Side-chain replacements in a minibinder against a GYF domain protein

The starting design was an 83-residue minibinder, mostly helical with one short strand, modelled against a GYF domain-containing protein from Hydrotalea.

Target: MEKIYILRKDKLIIGPFNSKKIAQKGLKVTDKIWYEGLEDWTPVEQLAHLVPCIVTAQPVNHNLSFFQKLFSFLK

Starting design: MSKKEIIKLARKILKEFKSSPGKISKKLRRRLYRIILSMLEKDFDSDDEITIPDDEAEKGGNSAFSLILFLFAQYLLKKLKKQ

Predicted starting complex, target first:
Amino acid sequence: MEKIYILRKDKLIIGPFNSKKIAQKGLKVTDKIWYEGLEDWTPVEQLAHLVPCIVTAQPVNHNLSFFQKLFSFLK
Amino acid sequence: MSKKEIIKLARKILKEFKSSPGKISKKLRRRLYRIILSMLEKDFDSDDEITIPDDEAEKGGNSAFSLILFLFAQYLLKKLKKQ
Repeated sequence: MEKIYILRKDKLIIGPFNSKKIAQKGLKVTDKIWYEGLEDWTPVEQLAHLVPCIVTAQPVNHNLSFFQKLFSFLK
Repeated sequence: MSKKEIIKLARKILKEFKSSPGKISKKLRRRLYRIILSMLEKDFDSDDEITIPDDEAEKGGNSAFSLILFLFAQYLLKKLKKQ
């Protein structure tokens, strides 16, 4: 059976989502999630089934990604 | 529950959360949860998500439940008042 997911991102509370939609939101390690059974907002990194859906900052740390974005902007 | 009764419930939640947060009973929370879950299972309108600024935490010590109930009530009104 589906769960209701609520997303806490920065200073915004967003929802409700099903499992399909929450997986597609582009979750960050700083995001927090609630669904039934959790006592409070829970960091997404602690929820094993959502960890694969986290968009990491690794691409941001690569200069190549930065330069690709800058180059596209200048074209 | 009828559509009219659900709308009345959602309005009650929004009114009581503003005036007296945290007074929503466990029975009422379970009923609200089942209604939201039923609407999500149908998934007819994926653009109906609600966004609430976290400055609703002005009430201090507010729990995840208070914000989630507020969000659920707004979602219900959005989905059911489309006609």

The binder's strand, I50 to I52, paired with the target's backbone at I13 and G15. Its second helix lay over target I4 and P16, and its fourth covered target I6, I13, W34 and W41. All structures and binding changes described here were computed, and none was confirmed by measurement. Each design was compared with the reference, the best sequence up to that point, and replacements always refer to the binder.

The first design carried F17->L/I52->V/D54->L/F65->A, and its predicted affinity was higher. V52 kept the strand pairing and added side-chain contact with target I13. L54 gave up a salt bridge to target R8 but rested against R8 and K11, whose long aliphatic stems can suit a leucine. Neither L17 nor A65 had a lasting target contact, while binder D45 gained a salt bridge to target K20. No single replacement could be credited, and all four entered the reference.

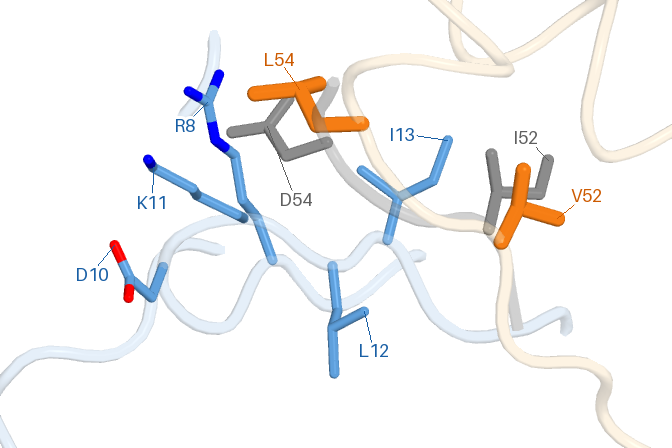
D54->L and I52->V near target R8, K11 and I13, with old side chains gray, new ones orange and target residues blue. The close-ups each come from a single predicted structure, whose polar contacts are dashed; the text goes by what most predictions agree on, which may be fewer bonds.

I36->L/F44->W/E49->D/L54->Y was predicted to bind much more weakly. L36 still touched target I4 but no longer P16. In the loop, W44 shifted from target N18 and K20 to F17 and K21, losing the backbone hydrogen bond to N18. D49 kept the old contacts, and Y54 additionally reached target I13, so the cost may have lain in the helix and the displaced loop.

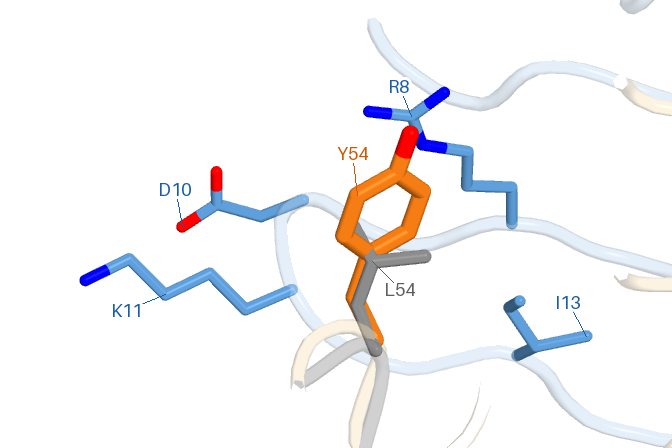
L54->Y beside target R8, K11 and I13.

With I68->V/Y75->W, predicted affinity was essentially unchanged. The smaller V68 still met target I6, W34 and W41, and W75 lay against target P16 as the tyrosine had. Both positions seemed to tolerate a similar side chain, and the reference was retained.

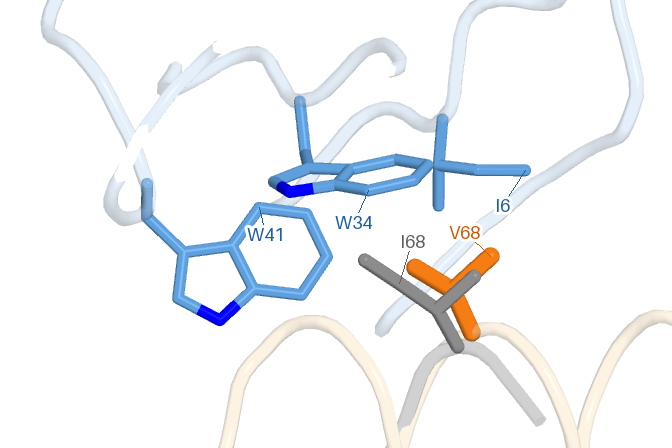
I68->V among target I6, W34 and W41.

Y33->F/I36->V/L37->P/T51->R had a strongly negative predicted effect. Without the hydroxyl, F33 lost the hydrogen bonds to target E36 and the I4 backbone, and only grazed target W34. V36 lost target I4, and P37 lost target E2. Proline also tends to disrupt a helix, and R51 brought a positive charge close to target K25, so there were several plausible causes.

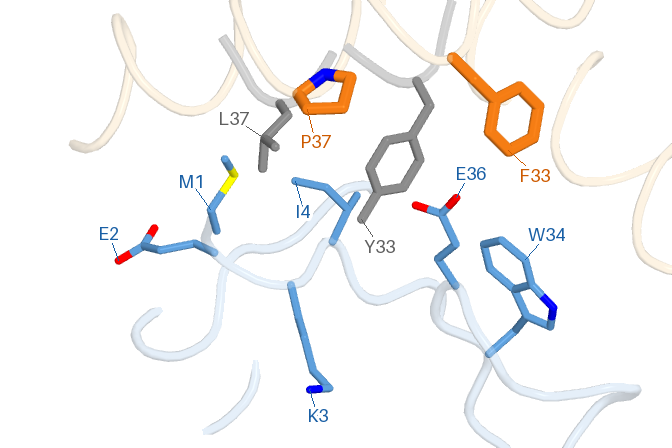
Y33->F and L37->P near target E2, I4, W34 and E36.

For E49->I/L71->N, predicted affinity fell steeply. The complex could not be modelled reliably, leaving no new contacts to read. L71 had sat against target I6, I13, I14 and G15, a nonpolar surface where an asparagine amide would probably lack partners, although I49 may also have contributed.

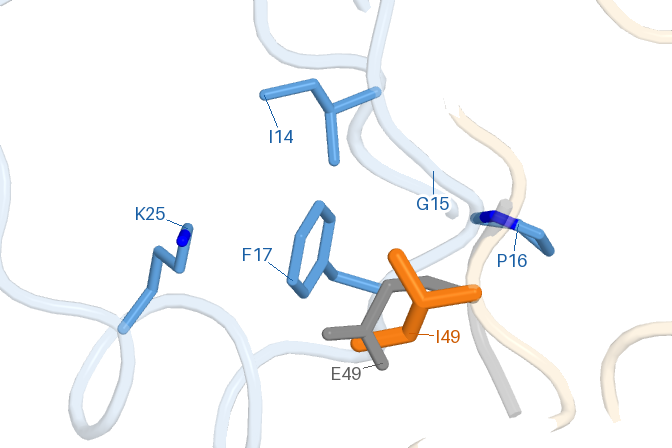
E49->I with target I14, G15, F17 and K25.

Y33->W/E49->N/I50->F/L54->M was expected to reduce affinity greatly. W33 kept a hydrogen bond to target E36 but lost the one to the I4 backbone. N49 held the old contacts, F50 spread along target I13 to P16, and M54 added target I13. Elsewhere, the binder's loop lost polar links to target N18, K20 and K21. The wider contact evidently did not translate into a better prediction.

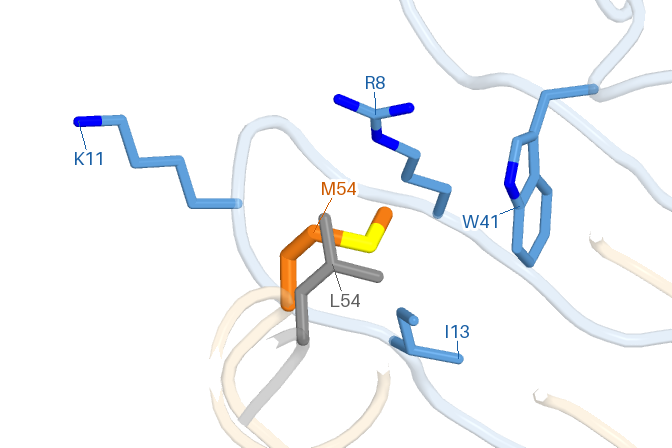
L54->M near target R8, K11 and I13, with the old binder laid onto the new pose.

Predicted affinity was far lower with I36->M/L40->E/V52->Y/F72->Y. M36 lost target P16, while Y52 kept the valine's contacts. E40 no longer engaged target I4 and P16, and Y72 came away from target I4 and I6. The last two replacements introduced polar groups where hydrocarbon had met hydrocarbon, a likely poor match for this patch.

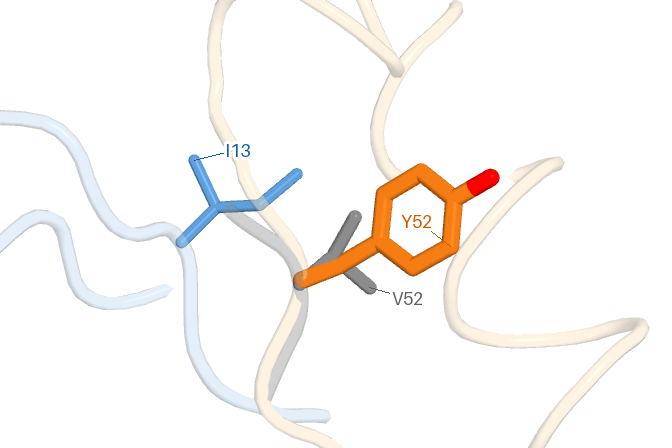
V52->Y next to target I13.

L37->W/V52->L/Y75->I was also predicted to bind far more weakly. W37 extended across target M1 to I4, but binder Y33, one turn away, lost its hydrogen bonds to target I4 and E36, perhaps displaced by the large ring. L52 kept the strand pairing without the side-chain contact to target I13, and I75 stayed against target P16.

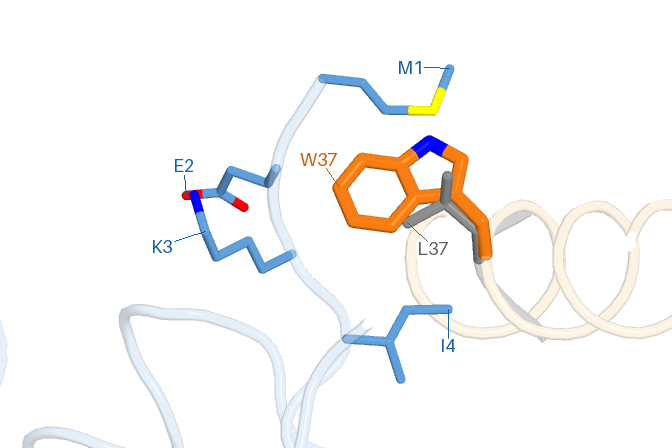
L37->W along target M1, E2, K3 and I4.

The predicted effect of I50->N/V52->Y was strongly negative. Both residues kept their backbone hydrogen bonds, to target G15 and I13 respectively, but Y52 had no side-chain contact with I13 this time. Isoleucine and valine branch at the beta carbon and favor strands, so replacing both may have made the pairing costlier to form.

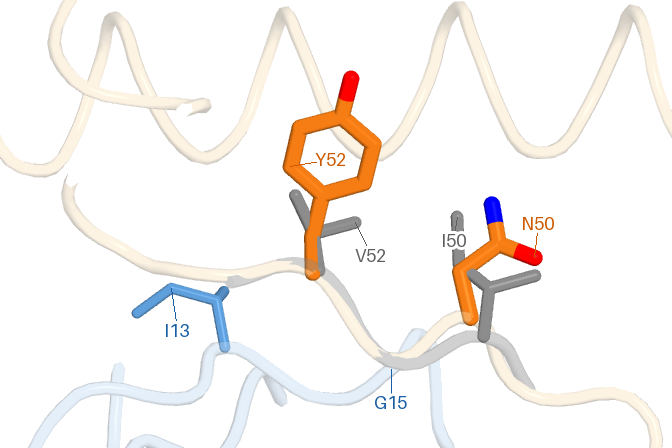
V52->Y and I50->N opposite target I13 and G15.

With L37->F/I50->R/F72->M, predicted affinity fell. F37 added target K3, R50 kept the backbone bond to target G15, and M72 exchanged target I6 for P16. As with tryptophan at 37, binder Y33 lost its hydrogen bonds, again suggesting that a ring there disturbed its neighbor.

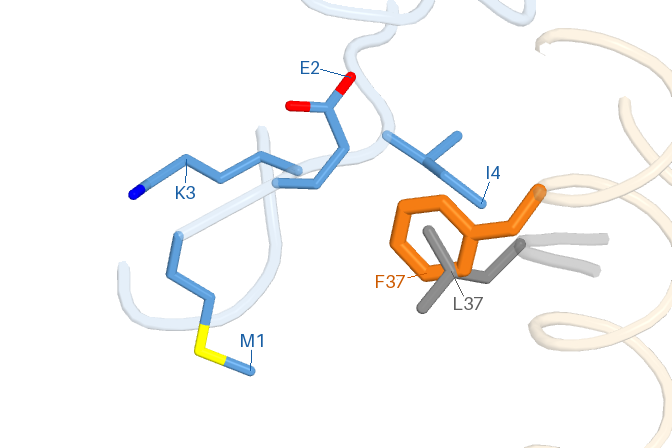
L37->F beside target E2, K3 and I4.

E49->V/T51->F/L54->F/F72->I was expected to reduce affinity severely. No dependable binding arrangement emerged. The replaced residues had touched target G15 and F17, L12 and I14, R8 and K11, and I4 and I6, respectively, so much of the interface changed at once and the cause could not be located.

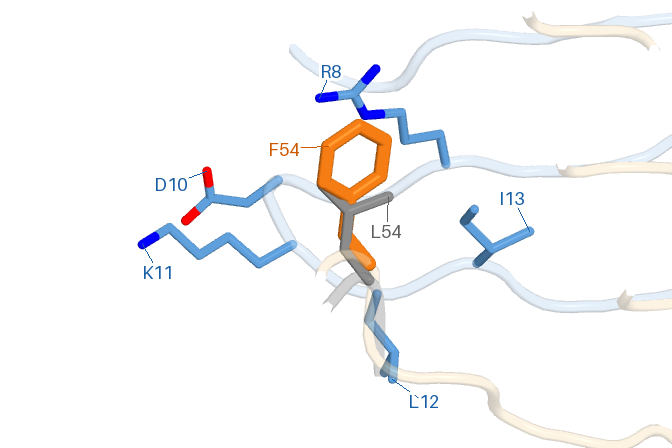
L54->F with target R8, K11 and I13.

L40->A/I50->T gave a lower predicted affinity. T50 preserved the backbone bond to target G15, but A40 lost the leucine's contacts with target I4 and P16. Binder F44 moved against target P16 and F17, apparently without making up for the shortened side chain.

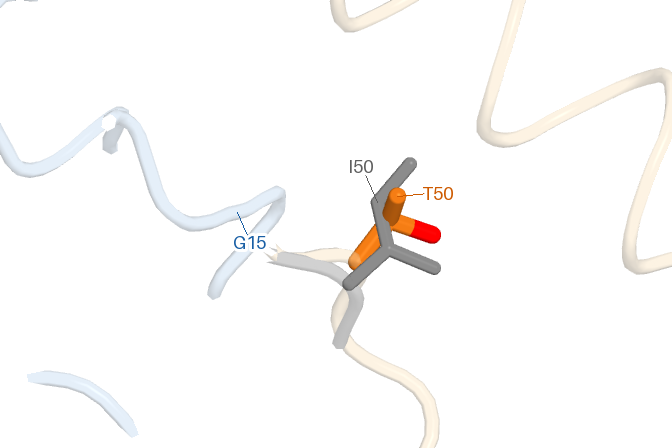
I50->T opposite target G15.

Predicted affinity dropped sharply for L37->Y/D48->Y/I50->Y/F72->W. The binder's placement was too uncertain to interpret. Removing D48 eliminated the charge that had paired with target K21, and the larger rings at 37 and 72 may have crowded the area around target I4.

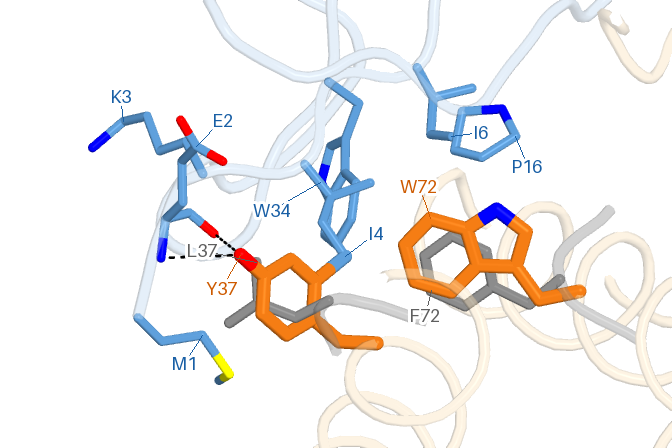
F72->W and L37->Y with target E2, I4, I6 and P16.

E49->Y/I68->A was predicted to bind more tightly. Y49 kept target G15 and F17 and added I14 and K25; a flat ring can lie against both nonpolar residues and a lysine stem. A68 retained only target W34, giving up I6 and W41, while binder L40 moved off target I4 and onto F17 and N18. The tyrosine was a plausible source of the gain, but was not tested alone. This pair was carried into the new reference.

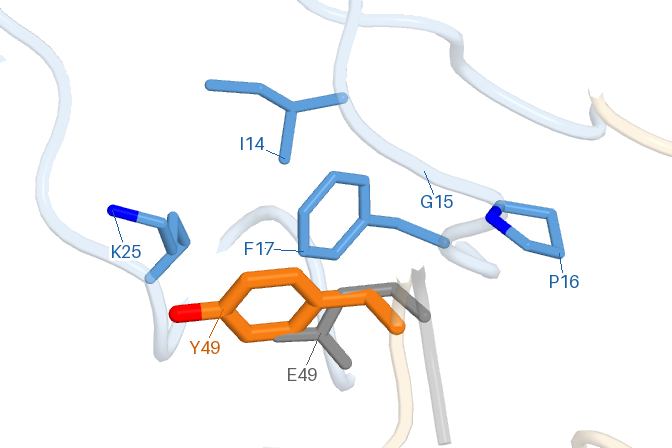
E49->Y against target I14, G15, F17 and K25.

L14->I/Y33->F/L40->M had a negative predicted effect. Binder position 14 stayed away from the target, and M40 traded target K21 for I4. F33 touched target I4, W34 and E36, but could not make the hydrogen bonds that the tyrosine now formed with the backbone of target E2 and I4. This again pointed to a role for the hydroxyl.

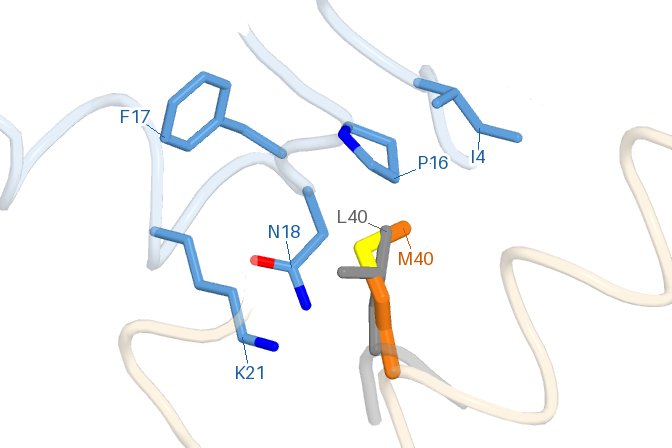
L40->M near target I4, P16, F17, N18 and K21.

I36->F/D48->W was predicted to bind much more weakly. F36 still met target I4 and P16, but binder L40 lost target P16 and F17, and binder Y33 lost its bond to the target I4 backbone. The bulkier ring may have shifted the helix. W48 found no lasting contact, where the aspartate had only brushed target P16 and K21.

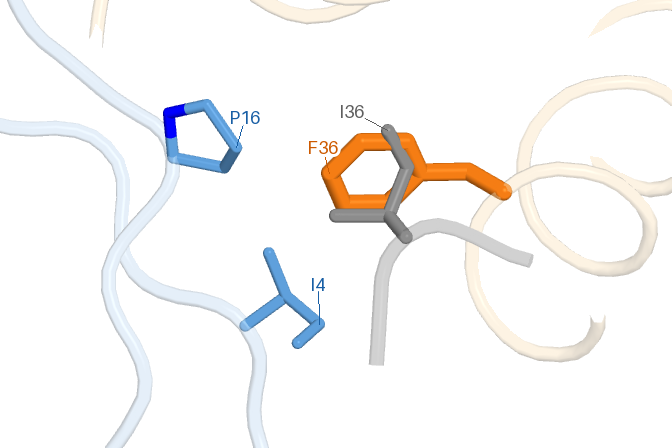
I36->F beside target I4 and P16.

For Y33->V/L54->Y/A64->L/L71->F, predicted affinity was lower. V33 kept contact with target I4 but lost M1 and the backbone hydrogen bonds. Y54 added target R8, I13 and W41, L64 added target D40, and F71 covered the same residues as the leucine. The extra bulk apparently did not offset the loss at 33, or was itself unfavorable.

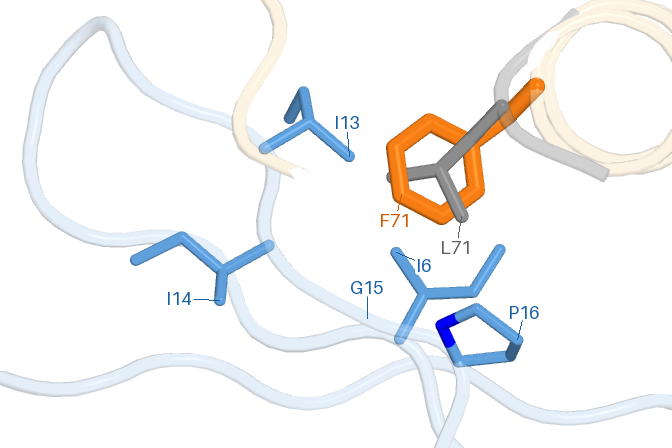
L71->F over target I6, I13, I14, G15 and P16.

S46->K/L67->Q/L71->V was expected to enhance affinity. Q67 replaced a nonpolar contact with a hydrogen bond to target W41, whose indole NH can partner an amide. V71 covered less surface but stayed against target I6 and I13, and K46 only skimmed target Q24. Binder Y33 exchanged its backbone bonds for one to target E36, which also formed a salt bridge with binder R29. These polar contacts may explain the gain, and the three replacements were kept together.

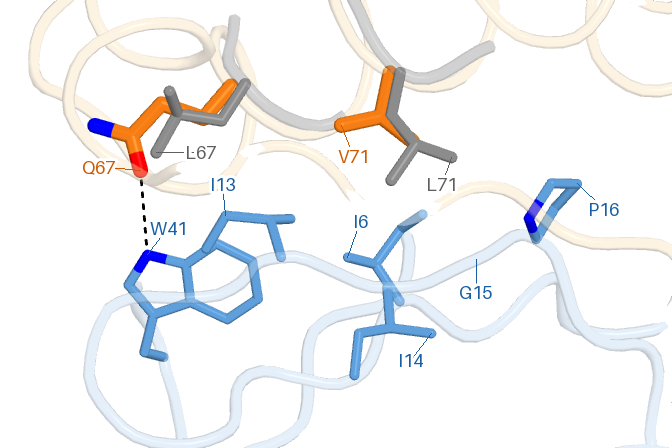
L71->V and L67->Q near target I6, I13 and W41.

That design was the best overall, with a confidently modelled interface and a predicted affinity far above that of the start. It combined F17->L/I52->V/D54->L/F65->A, E49->Y/I68->A and S46->K/L67->Q/L71->V.

Final design: MSKKEIIKLARKILKELKSSPGKISKKLRRRLYRIILSMLEKDFDKDDYITVPLDEAEKGGNSAASQALFVFAQYLLKKLKKQ

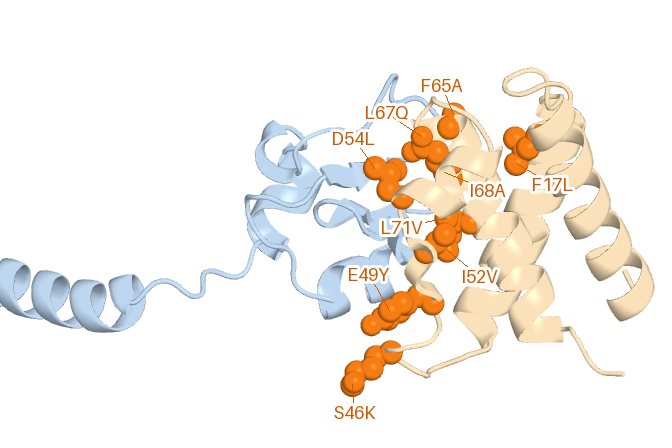
The final complex, with the target pale blue, the binder pale orange and side chains that differ from the start as orange spheres.

For this target, the predictions favored a binder strand paired with the backbone at target I13 and G15, using beta-branched residues at 50 to 52. It was flanked by binder Y49 over target I14, F17 and K25, and binder L54 against target R8 and K11. The nonpolar patch around target I4 and P16 was best served by aliphatic I36, L37 and L40 together with F72. Every design that replaced binder Y33 was predicted to bind more weakly, consistent with a need for its ring and hydroxyl, although the hydrogen-bond partner varied. On the fourth helix, small nonpolar residues at 68 and 71 sufficed against target I6, I13 and W34, with a glutamine at 67 bonding to target W41.

The predictions disfavored designs with polar groups at binder 40, 71 or 72, large rings at 36, 37, 50 or 52, proline in the second helix, or a positive charge at 51 near target K25. Because replacements always came in groups, these preferences remain inferences, but enlarging a side chain to touch more of the target was repeatedly insufficient to raise predicted affinity.